The starting design is a 91-residue minibinder that lays its fourth helix across a DUF4258 domain-containing protein from Rhizobiales bacterium UBA3134, with its first two helices touching alongside.

Target sequence: MLTDPSPAAAPMSARQAEAFFRYLLASERLRLDFAGHARTRLGERALSANDVRTLLGEGRVMSSPRRVDGLGRSKYTLEGGIAGLDDAPPATARIVVLAAPRQPLVRVLTAMRVADRSSR

Starting binder sequence: MSLDGLVDVLSRSRRPPEGQMFVINYLLRHIPITRRQRRILRRARRQLRRVMRRIAASGGGDESSPDVEQALRDIFMQVLDVLAELIDAEQ

The predicted pose of the binder on its target:
């Protein structure tokens, strides 16, 4: 590897993460990735990649970041409204993402509807 | 303009160099800031001017280059850090 990994940086605060995700989306610089079962969970819960983008652009970061590793990556939980299916009213969804300061990659770890009682 | 409004300009601009320059100049001109914050913003502005000159010299082609994209993310976070400090100080 010719380039050192990013130095360990302090995690973004919730407010900073909100602004950064909006920046990545609005500037069309977002690199979105789905880990493990996350893509399957989207399908099971009738959530799309566009719903994830809506949350990154308009959602609220609900909790303080939780550091995941020593490379400055943290988990962020976002919640916000998404369009309802067909004629249904708007719904609330939640995603958990892994992100680091100044990095364009945002990895979706899981996604769900907030009022979803399905056990899938 | 409010500090939250400046965060919106910074984070929602479809043309990041223009939005970043606006916010930096607004802070330097209109908002009481510390000597350290001023130094950070002036350094960010110098870097941003270099980026903008490179984009212009390439006819726009370099705007999507990895080096330019990284510099713009770095500038974004530096300016956002200053904004976050100012917002915290208003409490």
């Amino acid at each position: 590897m010719l380039t050192d990994p990013s130095p360990a940086a302090a995690p973004m605060s919730a407010r900073q993460a909100e602004a950064f995700f909006r920046y990545l989306l609005a500037s069309e610089r977002l690199r979105l990735d789905f880990a493990g079962h996350a893509r399957t969970r989207l399908g099971e819960r009738a959530l799309s990649a566009n719903d994830v983008r809506t949350l990154l652009g308009e959602g609220r970061v609900m909790s303080s970041p939780r550091r995941v590793d020593g490379l400055g990556r943290s988990k962020y939980t976002l919640e916000g409204g998404i369009a309802g299916l067909d004629d249904a009213p708007p719904a609330t969804a939640r995603i958990v993402v892994l992100a680091a300061p100044r990095q364009p990659l945002v990895r979706v770890l899981t996604a769900m509807r907030v009022a979803d009682r399905s056990s899938r | 303009m409010s500090l939250d409004g400046l965060v919106d300009v910074l984070s929602r601009s479809r043309r990041p160099p223009e939005g970043q320059m606006f916010v930096i100049n607004y802070l330097l001109r209109h908002i009481p800031i510390t000597r350290r914050q001023r130094r950070i913003l002036r350094r960010a502005r110098r870097q941003l001017r270099r980026v903008m000159r490179r984009i212009a010299a390439s006819g726009g082609g370099d705007e999507s280059s990895p080096d330019v994209e990284q510099a713009l993310r770095d500038i974004f976070m530096q300016v956002l850090d200053v904004l976050a400090e100012l917002i915290d100080a208003e409490q």

All structures and binding effects described here are computed predictions, not laboratory measurements.

On the binder's fourth helix, Arg73, Phe76, Met77 and Leu80 cover a largely nonpolar patch around the target's Ala19, Phe20 and Tyr23. Nearby, the binder's Asp74 pairs with target Arg102, and its Asp81 hydrogen-bonds to target Gln16. Each step mutates the binder, starting from the best design so far and being compared with it.

We begin with Ser11 to Tyr. The serine, on the first helix, rests against target Ala19 and shares a backbone hydrogen bond with target Tyr23. The variant is expected to be a much weaker binder. The model finds no convincing placement for it, probably because a large ring cannot fit where the backbones come so close.

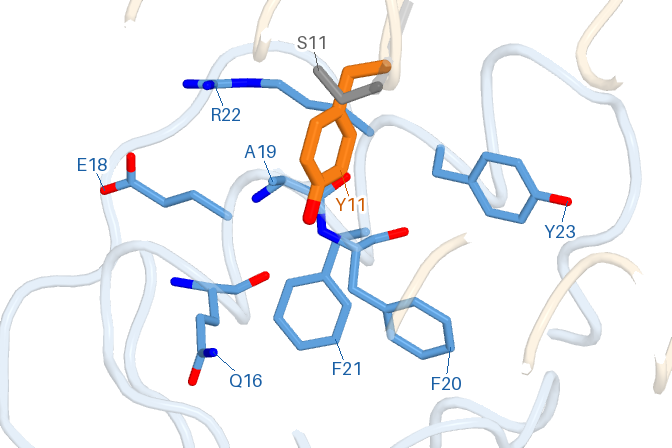
Ser11 to Tyr near target Ala19 and Tyr23, overlaid on the earlier pose, with the old side chain gray, the new one orange and target residues blue. Here and below, any dashes link polar atoms that lie close in one sampled model; a bond that most other predictions lack is treated as absent in the text.

Next door, we try Arg12 to Glu. The arginine forms a salt bridge with target Glu58 but also sits near the like-charged target Arg22. By the score, the result is inferior. The glutamate only grazes target Arg22 and Ala26, so reversing the charge seems to give up a salt bridge without earning another.

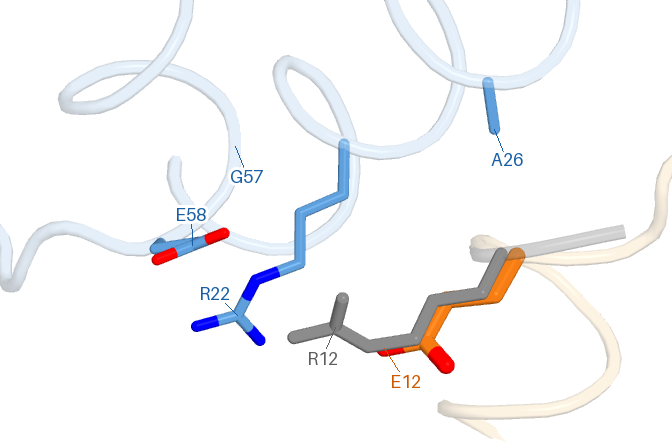
Arg12 to Glu, with target Arg22, Ala26 and Glu58.

The third step combines Val7 to Tyr with Met77 to Glu. The valine hardly reaches target Ala19, while the methionine lies against target Met12, Phe20 and Arg102. Binding becomes far less likely, by the model, and no reliable pose emerges. Burying a charge in a greasy site is a plausible cause, though the bulky tyrosine may share the blame.

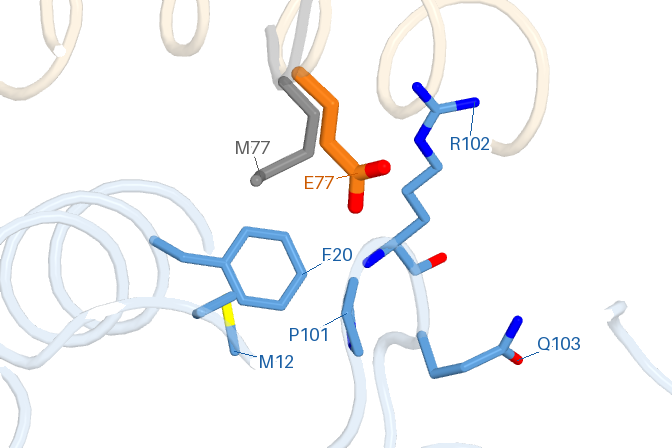
Met77 to Glu, overlaid on the earlier pose, with target Met12, Phe20 and Arg102.

Leu72 to Ile changes a fourth-helix residue that just brushes target Tyr23. A weaker binder is expected. Ile72 and its neighbor Arg73 now both press on that tyrosine, but Arg73 leaves target Phe20 and the binder's Glu69 leaves target Arg29. Branching close to the backbone may shift the helix, so that new contacts cost existing ones.

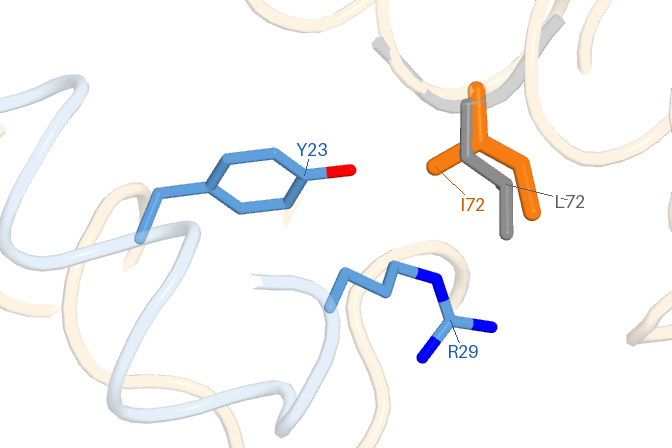
Leu72 to Ile, with target Tyr23 and Arg29.

Now take Arg12 to Leu with Phe76 to Trp. The arginine pairs with target Glu58, and the phenylalanine nestles among target Ala19, Phe20 and Tyr23. This variant scores as inferior. Its pose changes: Leu12 has no lasting contact, and Trp76 lies against target Tyr23, Pro101 and Arg102, hydrogen-bonding to the Pro101 backbone. The larger ring may not fit the original site, although the lost salt bridge could also matter.

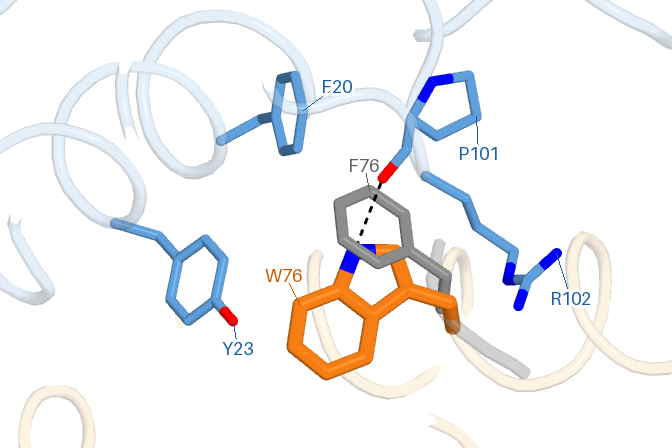
Phe76 to Trp, with the old binder overlaid on the new pose, near target Tyr23, Pro101 and Arg102.

Gln70 to Met and Arg73 to Glu alter two residues that hydrogen-bond to the backbone of target Arg102; Arg73 also lies along target Phe20, Arg102 and Pro104. The model rates the pair much less likely to bind. Met70 makes no stable contact, and Glu73 only skims the surface. A short, charged side chain is probably a poor substitute for arginine's long hydrocarbon stem here.

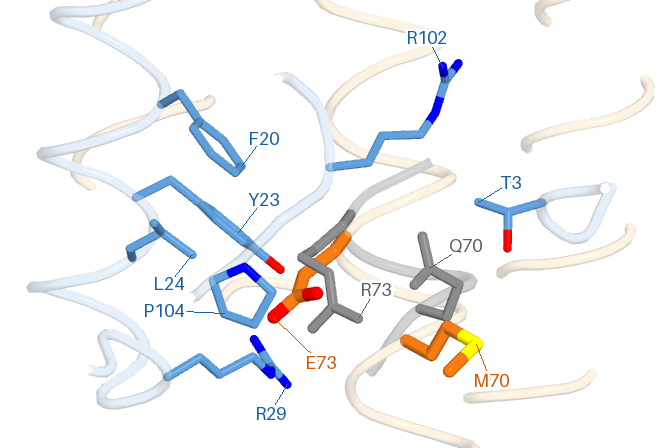
Arg73 to Glu and Gln70 to Met, with target Phe20, Arg102 and Pro104.

Leu10 to Thr and Gln78 to Lys involve residues with only glancing contacts, to target Tyr23 and Arg102 respectively. The variant is far inferior by the score. Thr10 still brushes the tyrosine, and Lys78 gains a salt bridge with target Asp4, so the contacts do not explain the drop.

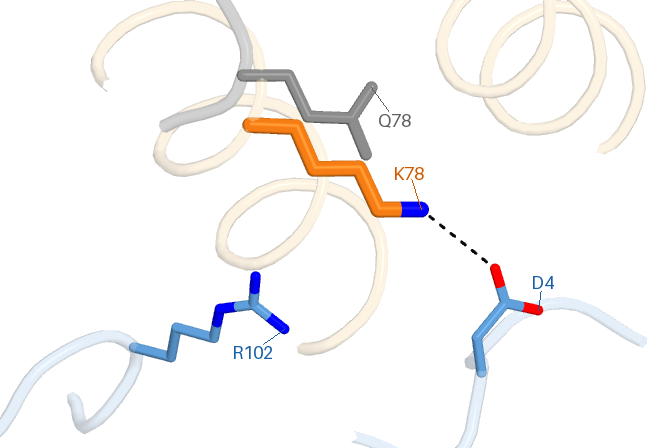
Gln78 to Lys, with target Asp4 and Arg102.

Gln70 to Met returns, this time with Asp74 to Glu. Both original residues engage target Arg102, the glutamine through a backbone hydrogen bond and the aspartate through a salt bridge. We get a design expected to bind more weakly. Glu74 keeps the bridge and adds packing, while Met70 again has no steady partner. The missing hydrogen bond may be responsible, but neither mutation is tested alone.

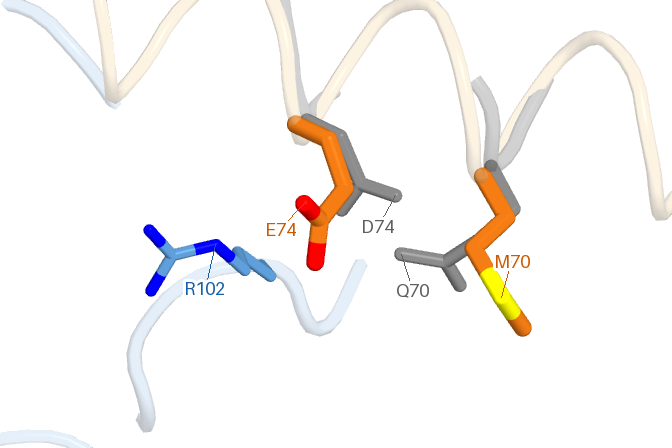
Asp74 to Glu and Gln70 to Met, with target Arg102.

Phe76 to Ala removes the ring that sits among target Ala19, Phe20 and Tyr23. By the model, binding is far less likely. No dependable pose is found, which suggests that this ring anchors the interface and that a methyl group leaves its site empty.

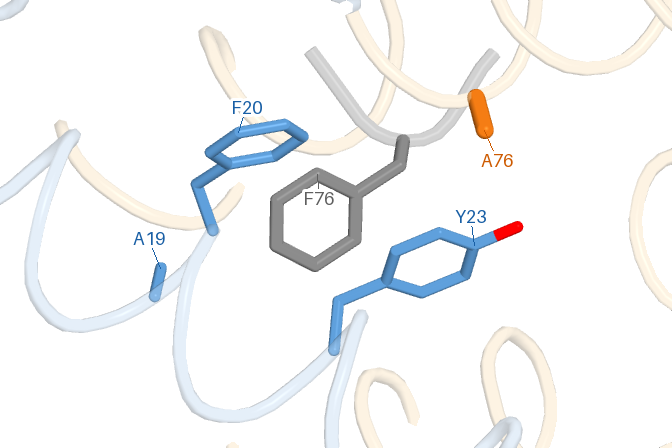
Phe76 to Ala, with target Ala19, Phe20 and Tyr23.

The tenth step is Arg73 to Ile with Met77 to Trp. Both old side chains touch target Phe20 and Arg102, with the arginine also reaching target Pro104 and the methionine target Met12. The variant is expected to be a stronger binder and becomes the best design so far. Ile73 keeps the arginine's packing partners, though not its backbone hydrogen bond. Trp77 keeps the methionine's partners and extends to target Gln16 and Pro101. Broader nonpolar coverage is the likely reason, but we cannot divide the credit between the two.

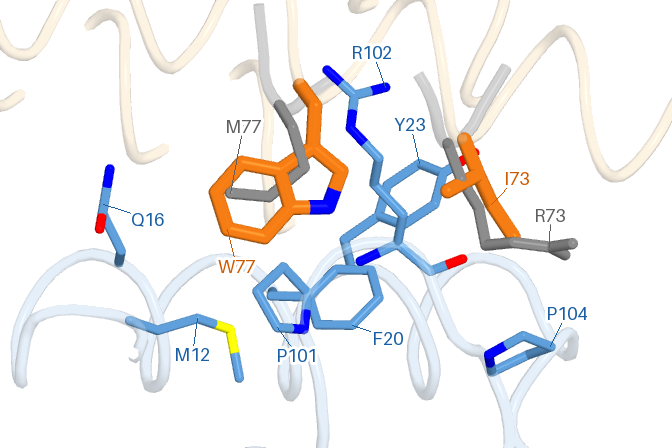
Arg73 to Ile and Met77 to Trp, with target Met12, Gln16, Phe20, Pro101, Arg102 and Pro104.

Farther along the same helix comes Ala84 to Phe, at a position with no consistent target contact. The score finds it superior, and the mutation is carried forward. The ring lies against target Arg15 and Gln16. Long polar side chains offer surfaces for a ring to rest on, so it probably extends the interface to a spot alanine cannot reach.

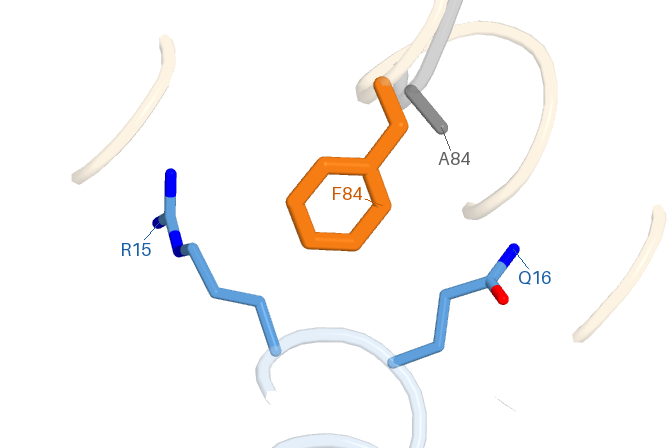
Ala84 to Phe, with target Arg15 and Gln16.

Arg12 to Met with Phe76 to Tyr revisits the salt bridge to target Glu58 and the ring among target Ala19, Phe20 and Tyr23. This combination is less likely to bind, by the model. Met12 of the binder leans on target Arg22, and Tyr76 hydrogen-bonds to the backbone of target Ala19 and Phe20. Elsewhere, the binder's Gln70 and Ile73 recover contacts, but Leu80 loses target Ala19 and Asp81 loses target Gln16. Making room for the hydroxyl may displace the helix, and the salt bridge is gone too.

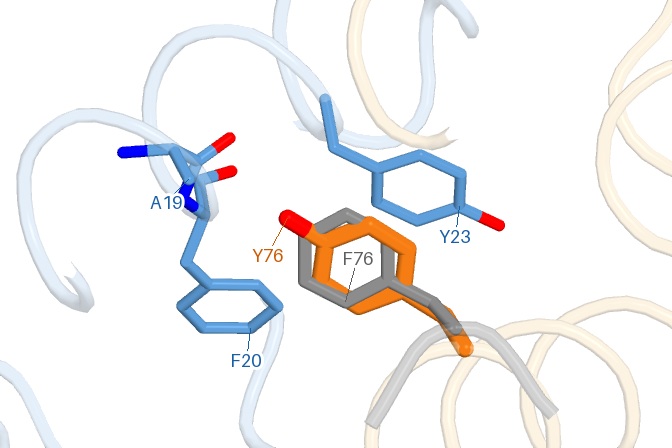
Phe76 to Tyr, with target Ala19, Phe20 and Tyr23.

Consider next Leu72 to Lys with Phe76 to His. The leucine lightly touches target Tyr23 and Arg29, beside the phenylalanine's nonpolar site. The expectation is a much weaker binder, and the model cannot settle on a pose. A smaller, polar ring probably fills the site poorly, while lysine may bring an unwelcome charge near target Arg29.

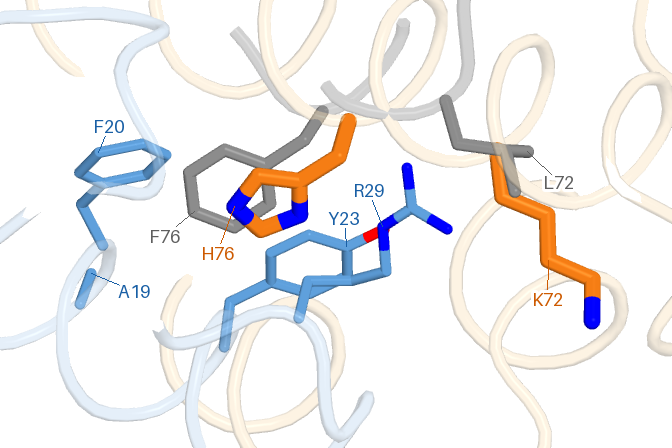
Phe76 to His and Leu72 to Lys, with target Ala19, Phe20, Tyr23 and Arg29.

Arg12 to Leu is now paired with Phe84 to Trp. The arginine bridges to target Glu58, and the phenylalanine covers target Arg15 and Gln16. By the score, this design is far inferior. Leu12 rests on target Arg22, and Trp84 retains only target Arg15. Although the binder's Gln70 and Ile73 regain contacts, these apparently do not offset losing the salt bridge and the packing on target Gln16.

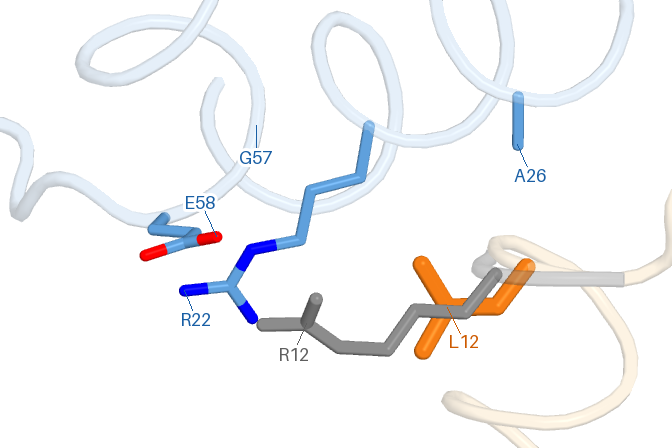
Arg12 to Leu, with target Arg22, Ala26 and Glu58.

Pro66 to Lys and Asp81 to Asn both fall in the fourth helix. The proline has no regular target partner, and the aspartate hydrogen-bonds to target Gln16. The model considers the variant more likely to bind, making it the best design so far. Lys66 stays clear of the target, Asn81 keeps the hydrogen bond, and the binder's Trp77 gains one to the backbone of target Pro101. Replacing proline might steady the helix, or a neutral residue at 81 might seat it better; the step cannot separate these ideas.

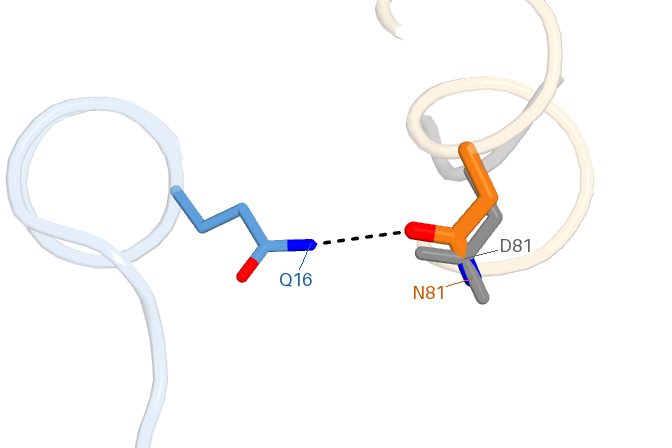
Asp81 to Asn, with target Gln16.

With Glu69 to Gln and Leu80 to Glu, we change a glutamate that lies against target Arg29 and now pairs with target Arg31, and a leucine that covers target Gln16 and Ala19. The outcome is inferior by the score. Gln69 retains only the packing, and Glu80 loses target Ala19. The binder's Glu63 gains a salt bridge to target Arg29, but Lys66 nears the like-charged target Arg31, and Trp77 loses both target Phe20 and its hydrogen bond. A charge at 80 may unsettle the nonpolar center.

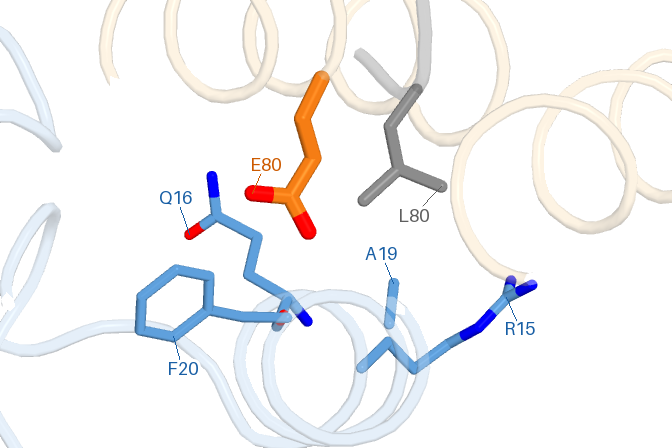
Leu80 to Glu, with target Gln16, Ala19 and Phe20.

Glu69 to Lys and Asp74 to Ala replace the acids paired with target Arg31 and Arg102, respectively. This variant is expected to be a weaker binder. Lys69 still lies against target Arg29, Ala74 has no persistent contact, and the binder's Glu63 loses its backbone hydrogen bond to target Arg29. Both salt bridges vanish, and the added positive charge probably suits this arginine-rich surface poorly.

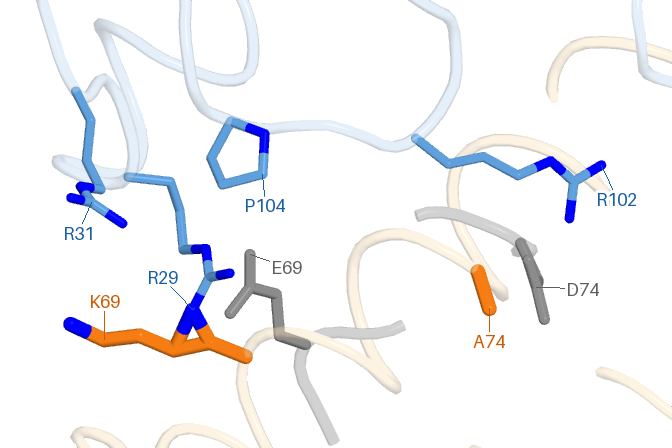
Glu69 to Lys and Asp74 to Ala, with target Arg29, Arg31 and Arg102.

Glu69 to Leu comes with Phe84 to Tyr. The glutamate engages target Arg29 and Arg31, and the phenylalanine covers target Arg15 and Gln16. By the model, the variant is about equally likely to bind, and it is not adopted. Leu69 packs against target Arg29, Tyr84 preserves the ring's contacts, and the binder's Glu63 forms a salt bridge with target Arg29. The bridge from position 69 therefore seems replaceable, perhaps because this new one compensates.

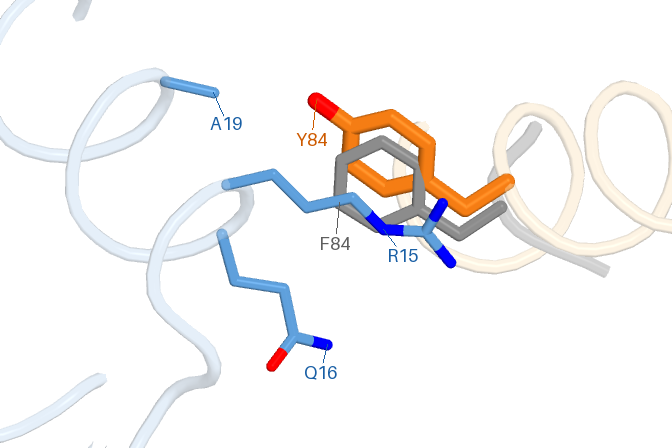
Phe84 to Tyr, with target Arg15, Gln16 and Ala19.

The best design overall carries Pro66 to Lys, Arg73 to Ile, Met77 to Trp, Asp81 to Asn and Ala84 to Phe. It is expected to be a much stronger binder than the starting design, and its interface is predicted with confidence.

Final binder sequence: MSLDGLVDVLSRSRRPPEGQMFVINYLLRHIPITRRQRRILRRARRQLRRVMRRIAASGGGDESSKDVEQALIDIFWQVLNVLFELIDAEQ

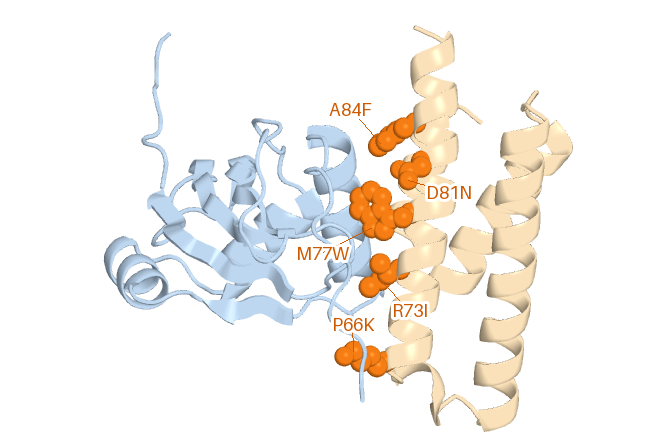
The final complex, with the target pale blue, the binder pale orange and side chains that differ from the start shown as orange spheres.

For this target, the predictions favor a nonpolar stripe along the binder's fourth helix. Phenylalanine at 76 fills the site formed by target Ala19, Phe20 and Tyr23, and every variant replacing it fares worse. Isoleucine at 73 and tryptophan at 77, introduced together, cover the area from target Met12 and Phe20 to the loop around target Arg102. Leucine suits position 80, and phenylalanine, or apparently tyrosine, at 84 extends the stripe over target Arg15 and Gln16.

At the edges, the predictions favor a small residue at binder position 11, arginine at 12 facing target Glu58, an acid at 74 facing target Arg102, and a hydrogen-bonding side chain at 81 for target Gln16. Leucine at 72 and glutamine at 70 are best left in place, while position 69 looks more tolerant. The changes to avoid, by the model, are bulk at 11, shrinking or enlarging the ring at 76, and, judging from paired mutations, acidic residues at 73, 77 or 80.